# An Antibody Against a Helical Repeat Surface

The surface this antibody covers is a mostly helical stretch of a pentatricopeptide repeat-containing protein from Acer. It offers aromatic and aliphatic side chains to pack against, mixed with charged residues and a short connecting loop.

Target sequence: MQEKYNIAPKLQHYDDLIDLLARAGNLVDALKVIQHMPIEADVLAWKAILSASAKLGNVVIGEKAALRAIELNPNDFSSYVMLSNIYAKAGKWDDVA

Starting antibody Fv: VH: QVQLQHSGGGLEQPGGSLRISCAASGFTSLLTYISWVRQAPGKGLQWVSTINPYTGKTHYADSVRGRFTVSRDTSKNMVYLQMNSLRVEDTALYYCVKTHLFRQFWGQGTLVTVSS VL: DIQMTQSPATLSVSPGETVTLSCRASQSIGQMVAWYRHKAGQAPMILVSGMFKLQSGAPARFSGSGYGTEFTLTITSLQSEDFAVYYCLQLNGLRLTFGQGTKVEVK

This is the structural model for those sequences.
Amino acid sequence: MQEKYNIAPKLQHYDDLIDLLARAGNLVDALKVIQHMPIEADVLAWKAILSASAKLGNVVIGEKAALRAIELNPNDFSSYVMLSNIYAKAGKWDDVA
Amino acid sequence: QVQLQHSGGGLEQPGGSLRISCAASGFTSLLTYISWVRQAPGKGLQWVSTINPYTGKTHYADSVRGRFTVSRDTSKNMVYLQMNSLRVEDTALYYCVKTHLFRQFWGQGTLVTVSS
Amino acid sequence: DIQMTQSPATLSVSPGETVTLSCRASQSIGQMVAWYRHKAGQAPMILVSGMFKLQSGAPARFSGSGYGTEFTLTITSLQSEDFAVYYCLQLNGLRLTFGQGTKVEVK
């Protein structure tokens, strides 16, 4: 390894790690990566967590990930669809106020 | 059950202040947003402001930024719109709107009139 | 910012007709669109929302279609309560972006 130049971790490296952890079902560890990384997580990181939450039926983590993804890109239809799917799978699709 | 109850409103002079409120039961999700939308006489619907009651994050239309402040009291399930430096152009029927995902619920509105 | 543009501005029609209202978004929004009917003196009533789901209390004669930037609302067999202003709206958790409205009035 050429150790004489500074290479800061790039956002893509964190996205890949978060995606790996999320796809393995390790949602808590994926969130810990976001909490400790030295740069702001992007919409891809949060969508990876959201997608995995939908597969696992984890409403609590799914809602948090959706909130963050939508804050970063409020026009991203896929985030809303994934959250809708989480509610449908969990039986929390109550349309009465 | 979601019910949106308005209070406040009335007549004020230009430069004056008024606070309107919306009681909104069912702040049950991180993805619940309360917006103020107004309609001036003869005009269309105009977005004014939004607050996420859980995070406290707020957003404002340019026409009201610096003059209006949206806030919440989560213990009472209340959202407030403080309207300062009122202008005649602020005369409108003001609605609070609760948004959760693809679902929206509207209050009946409260009239704010600003005239000399 | 996304802009929502409605056409026509005014539509003069008779009861019982089928009408189609148009809405265009300035960028692709998938199916993140809602349609409202607004009668004077009443709160706006949501008719169709995301993925064109008919909303509770909305009559079955209303249907939405479109994807990306081009959207339509169809009203079959127009009733007397349908003479109103119709708005399309981008569904967005941070702000509500309305079109300028289409007034449907009796011929």

All structures and binding outcomes here are computed rather than measured. Binder residues are marked heavy or light and numbered sequentially along each chain; unmarked residues belong to the target.

At the start, heavy CDR-H1 lies against the helix around L67, heavy CDR-H3 covers F77, Y80 and Y87, and light CDR-L3 meets the loop at P74 and N75. Each variant makes one swap in the reference, the best design so far.

## The heavy loops and the tip of CDR-L3

Heavy R103, in CDR-H3, only grazes D94 and V96. Can you tell me whether heavy R103Y improves affinity?

Result: No, predicted affinity drops. The tyrosine rests on W93, but light Q31 loses contact with F77, suggesting that fitting the ring shifts other parts of the interface.

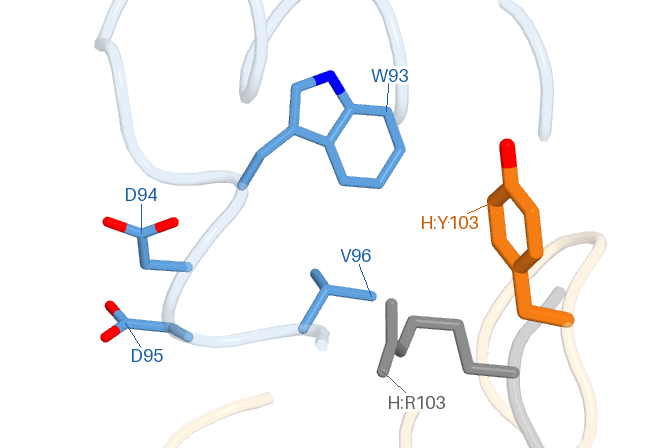
Heavy R103Y near W93, D94 and V96, with the old side chain gray, the new one orange and target residues blue. Throughout, dashed lines are the polar contacts of just the one model drawn; the text follows the consensus of the predictions, so the two can differ.

Does heavy R103L, replacing that same loosely engaged arginine, improve binding?

Result: No, it is predicted to be roughly neutral, and the reference stays. Leucine only brushes W93 and V96, while heavy L30 loses K64. One marginal contact seems to replace another.

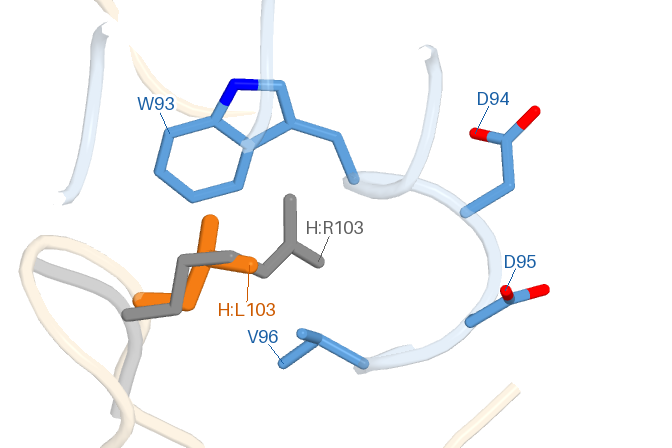
Heavy R103L beside target W93, D94, D95 and V96.

Heavy S29, in CDR-H1, makes faint contact with E63 and Y87. True or false: heavy S29D strengthens binding?

Result: False; predicted binding gets far weaker. No reliable bound arrangement emerges. Repulsion between the new carboxylate and E63 is a plausible cause, though there are no dependable contacts to check.

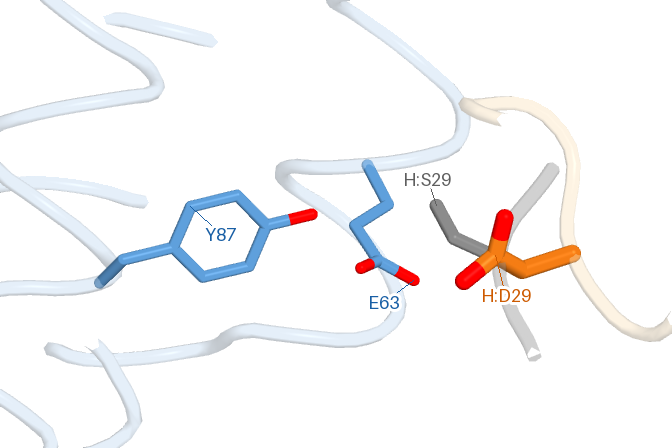
Heavy S29D laid onto the earlier design's pose, with target E63 and Y87.

Light L94, in CDR-L3, rests against P74. Is light L94Y likely to harm binding?

Result: Yes, it is predicted to be very harmful. The antibody can no longer be placed with confidence, perhaps because the large ring does not fit beside the target loop.

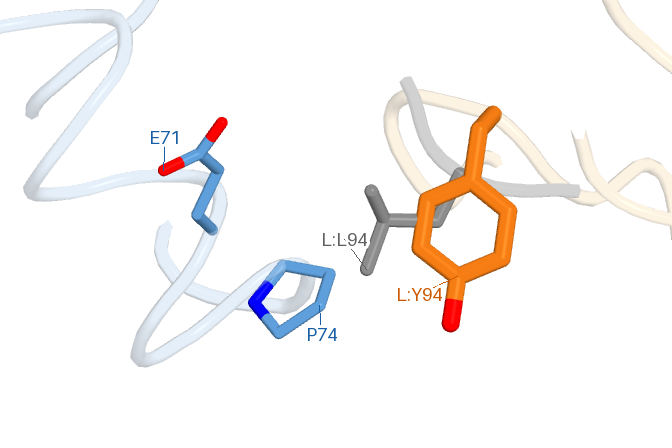
Light L94Y with target E71 and P74.

Heavy L31, in CDR-H1, nestles among A66, L67 and L83. How would you classify heavy L31M: enhancing, neutral or detrimental?

Result: Neutral in the prediction, so leucine stays. Methionine keeps L67 and L83 but not A66, and heavy F102 picks up W93. This hydrophobic patch apparently accepts either side chain.

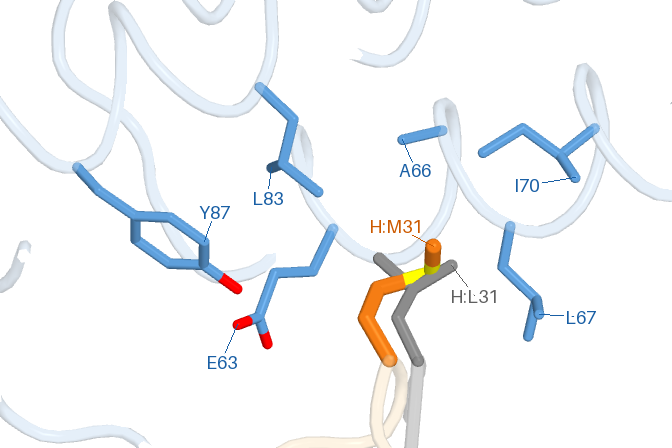
Heavy L31M among target residues including A66, L67 and L83.

## The light chain at F77 and Y80

Light G93, in CDR-L3, hydrogen-bonds to Y80 through its backbone. Would you say that light G93L improves affinity?

Result: Yes, predicted affinity improves, and this variant becomes the reference. Leucine lies against Y80, supplying nonpolar surface that glycine lacks, which probably helps. Elsewhere, heavy F102 gains S84 and light I2 gains N75, while light Q31 and light M51 leave F77.

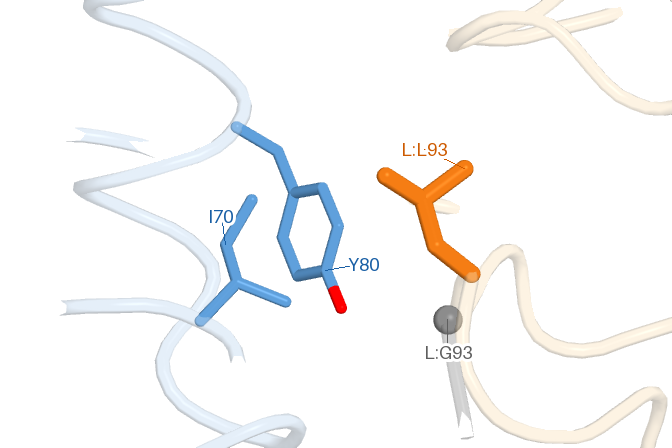
Light G93L with target I70 and Y80.

Light S28, in CDR-L1, just reaches F77. Does light S28I improve binding?

Result: No, modelled binding is about the same, and serine stays. Isoleucine also only skims F77, so its added hydrophobic surface probably goes unused.

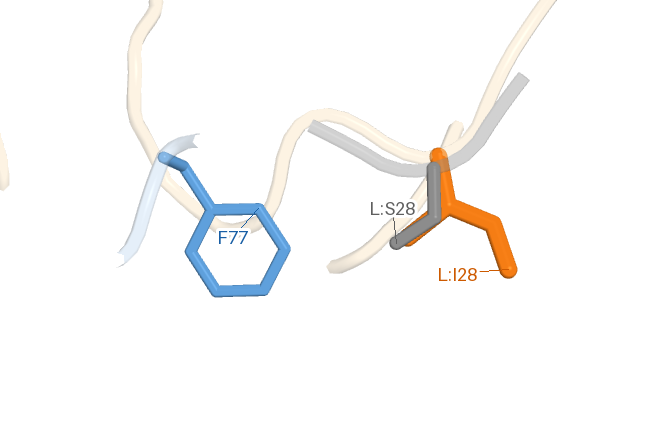
Light S28I beside target F77.

## CDR-H3 and the target's C-terminal end

In the current reference, heavy R103 hydrogen-bonds to the backbone of W93 and D94. True or false: heavy R103Y strengthens binding in this setting?

Result: False; computed binding is essentially unchanged, and arginine stays. Tyrosine leans on W93 and V96, and that packing may roughly offset the lost hydrogen bonds. The same swap can fare differently once the reference changes.

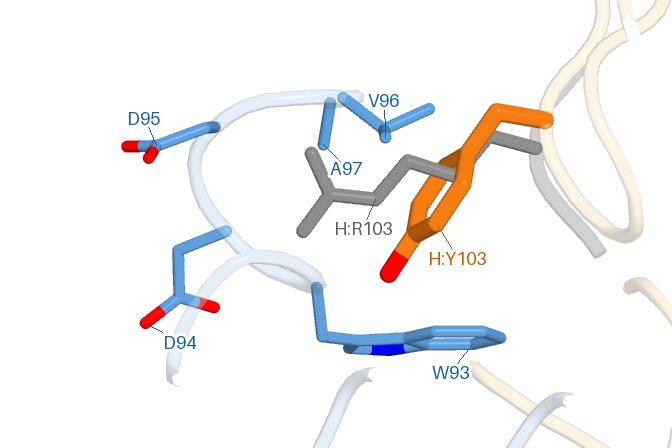
Heavy R103Y with the target stretch from W93 to A97.

Heavy L101, in CDR-H3, contacts Y80, L83, S84 and Y87. Is heavy L101I likely to be harmful?

Result: No, it is predicted to be beneficial, and it joins light G93L in the reference. Isoleucine touches Y87 and V96. Heavy F102 and heavy R103 both gain backbone-to-backbone hydrogen bonds with V96, and heavy F102 reaches A97. Branching closer to the backbone may settle the loop into a shape that pairs with the target's end.

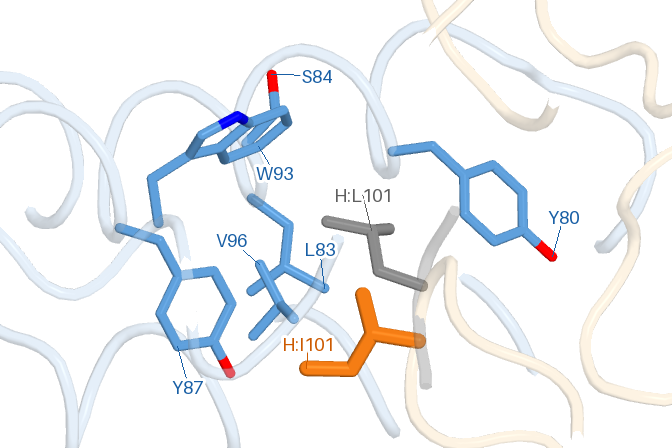
Heavy L101I among target Y80, L83, S84, Y87, W93 and V96.

Besides its backbone bond, heavy F102 now touches Y80, S84, W93, V96 and A97. Is heavy F102W enhancing, neutral or detrimental?

Result: Detrimental to predicted affinity. Tryptophan keeps only Y80 and S84, and both backbone bonds to V96 disappear, along with heavy R103's packing there. The larger ring probably pushes the loop away from that segment.

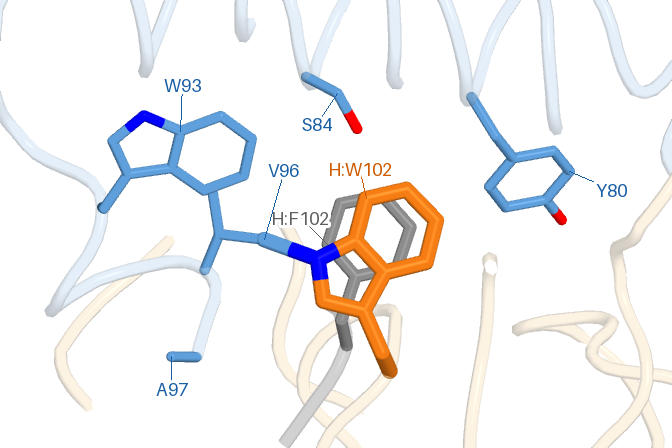
Heavy F102W with target Y80, S84, W93, V96 and A97.

## Across CDR-L3 and CDR-H3

Light L94 now lies against both E71 and P74. Can you tell me whether light L94Q improves affinity?

Result: No, predicted affinity is steady, and leucine stays. Glutamine keeps P74, although heavy Y33 loses its hydrogen bond to E71 and heavy F102 its packing with V96. Taken with the tyrosine swap, this suggests that size matters more here than polarity.

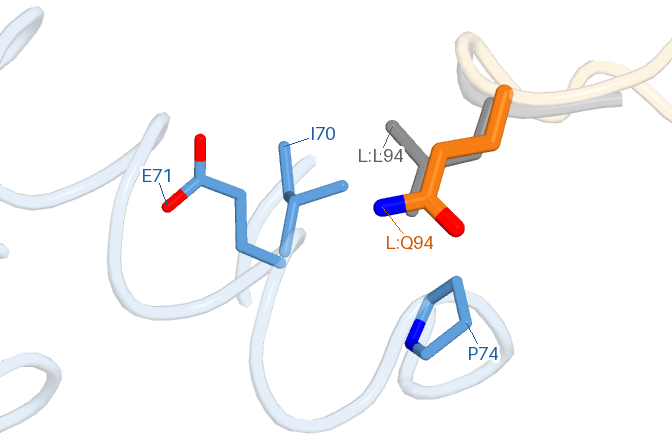
Light L94Q near target I70, E71 and P74.

Heavy R103 now pairs its backbone with V96 and rests against V96 and A97. Does heavy R103Y improve binding from here?

Result: No, it makes predicted binding worse. Tyrosine touches V96 without the backbone bond. Heavy H100 gains V96, but heavy I101 loses Y87 and V96, and heavy F102 loses Y80. The ring seems to unseat its neighbours.

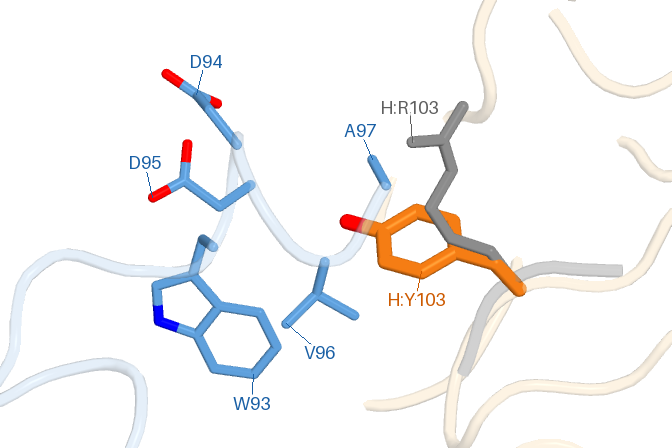
Heavy R103Y alongside target residues including W93, V96 and A97.

Light L93 holds Y80 through both side-chain packing and a backbone hydrogen bond. True or false: light L93I strengthens binding?

Result: False; modelled binding gets weaker. Isoleucine contacts I70 and Y80 but lacks the hydrogen bond. Contacts with F77 and L83 appear elsewhere, while heavy L30 loses L67 and heavy F102 loses S84. Here, branching near the backbone may spoil the geometry of the bond.

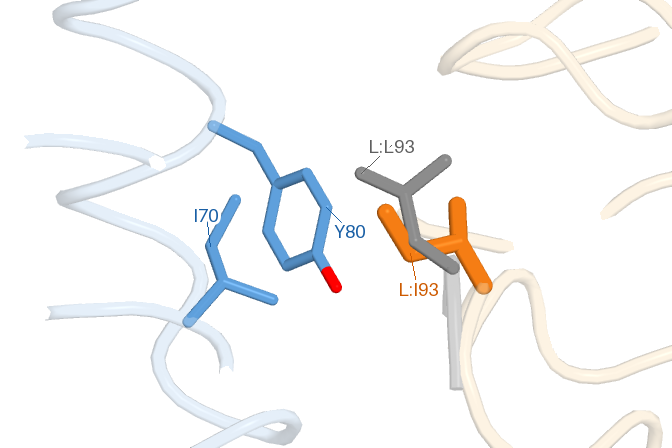
Light L93I with target I70 and Y80.

## Around the edges of the interface

Heavy H59, in CDR-H2, has no consistent contact with the target. Is heavy H59E likely to be harmful?

Result: Yes, predicted binding is far worse. Glutamate makes no lasting contact either. Heavy H100 gains V96, but heavy Y33 loses its bond to E71, and heavy F102 lets go of V96. Negative charge near E71 might be responsible, though direct contacts do not explain the loss.

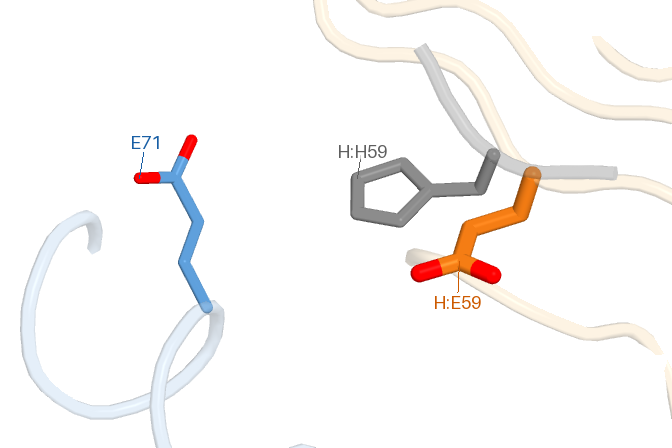
Heavy H59E with target E71.

Return to heavy R103, still against V96 and A97 with its backbone bond intact. How would you classify heavy R103W: enhancing, neutral or detrimental?

Result: Strongly detrimental in the prediction. Tryptophan touches Y87, W93, D95 and V96 and hydrogen-bonds to the backbone of W93 and D95. Its neighbours find new contacts too, yet its backbone bond to V96 goes, heavy I101 loses Y87 and V96, and heavy Y33 loses E71. The new contacts apparently cannot repay what they displace.

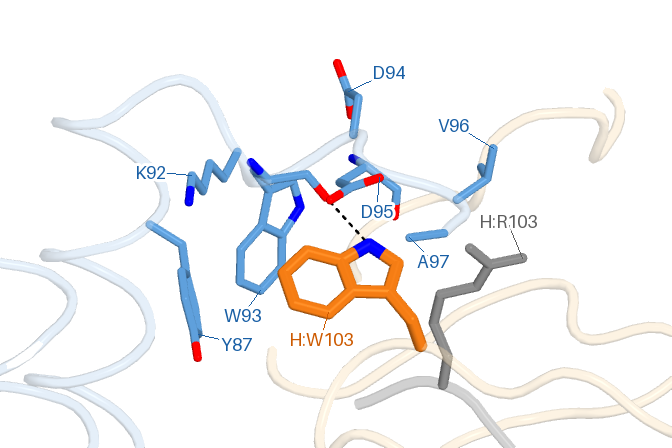
Heavy R103W among target residues including Y87, W93, D95 and V96.

Light I29, in CDR-L1, only grazes F77. Would you expect light I29V to improve affinity?

Result: No, predicted affinity drops sharply. Valine grazes F77 as well, so the contacts offer no explanation. The missing carbon may have supported the loop from within.

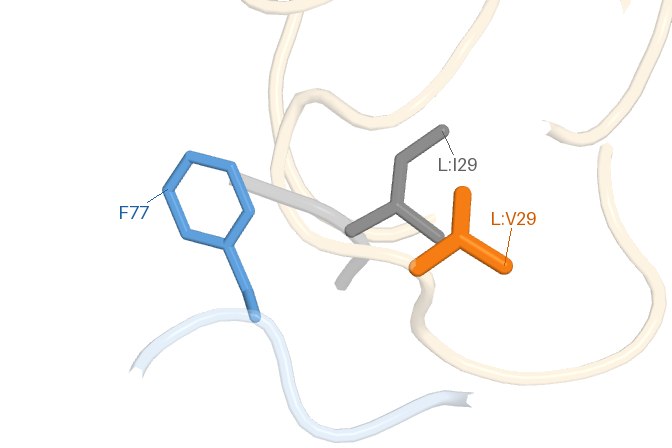
Light I29V beside target F77.

## The interface as a whole

The best design carries heavy L101I/light G93L. It is predicted to bind far better than the start, with moderate confidence in the modelled interface.

Final sequence: VH: QVQLQHSGGGLEQPGGSLRISCAASGFTSLLTYISWVRQAPGKGLQWVSTINPYTGKTHYADSVRGRFTVSRDTSKNMVYLQMNSLRVEDTALYYCVKTHIFRQFWGQGTLVTVSS VL: DIQMTQSPATLSVSPGETVTLSCRASQSIGQMVAWYRHKAGQAPMILVSGMFKLQSGAPARFSGSGYGTEFTLTITSLQSEDFAVYYCLQLNLLRLTFGQGTKVEVK

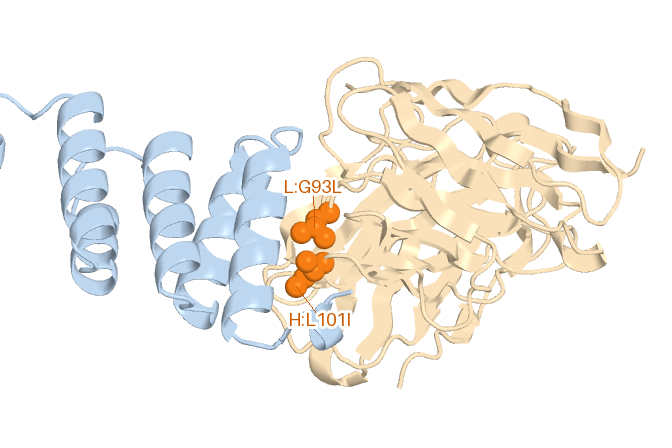
The whole final complex, with the target pale blue, the binder pale orange and the side chains that differ from the start as orange spheres.

So what does this target want? In CDR-H3, the predictions favor isoleucine at heavy 101 against Y87 and V96, phenylalanine at heavy 102 spanning Y80 to A97, and arginine at heavy 103, with the latter two pairing their backbones with V96.

In CDR-L3, they favor leucine at light 93 on Y80, with its backbone bond intact, and a medium-sized side chain at light 94 on P74. Heavy 31 accepts leucine or methionine against L67 and L83. Light Q90 and light N92 hydrogen-bond to N75, and heavy Y33 to E71, though no swap tests them directly.

The predictions argue against larger rings at heavy 102, aromatics at heavy 103 or light 94, acidic residues at heavy 29 or heavy 59, isoleucine at light 93, and shortening light I29. Overall, they favor modest hydrophobic side chains that fit while preserving the backbone hydrogen bonds.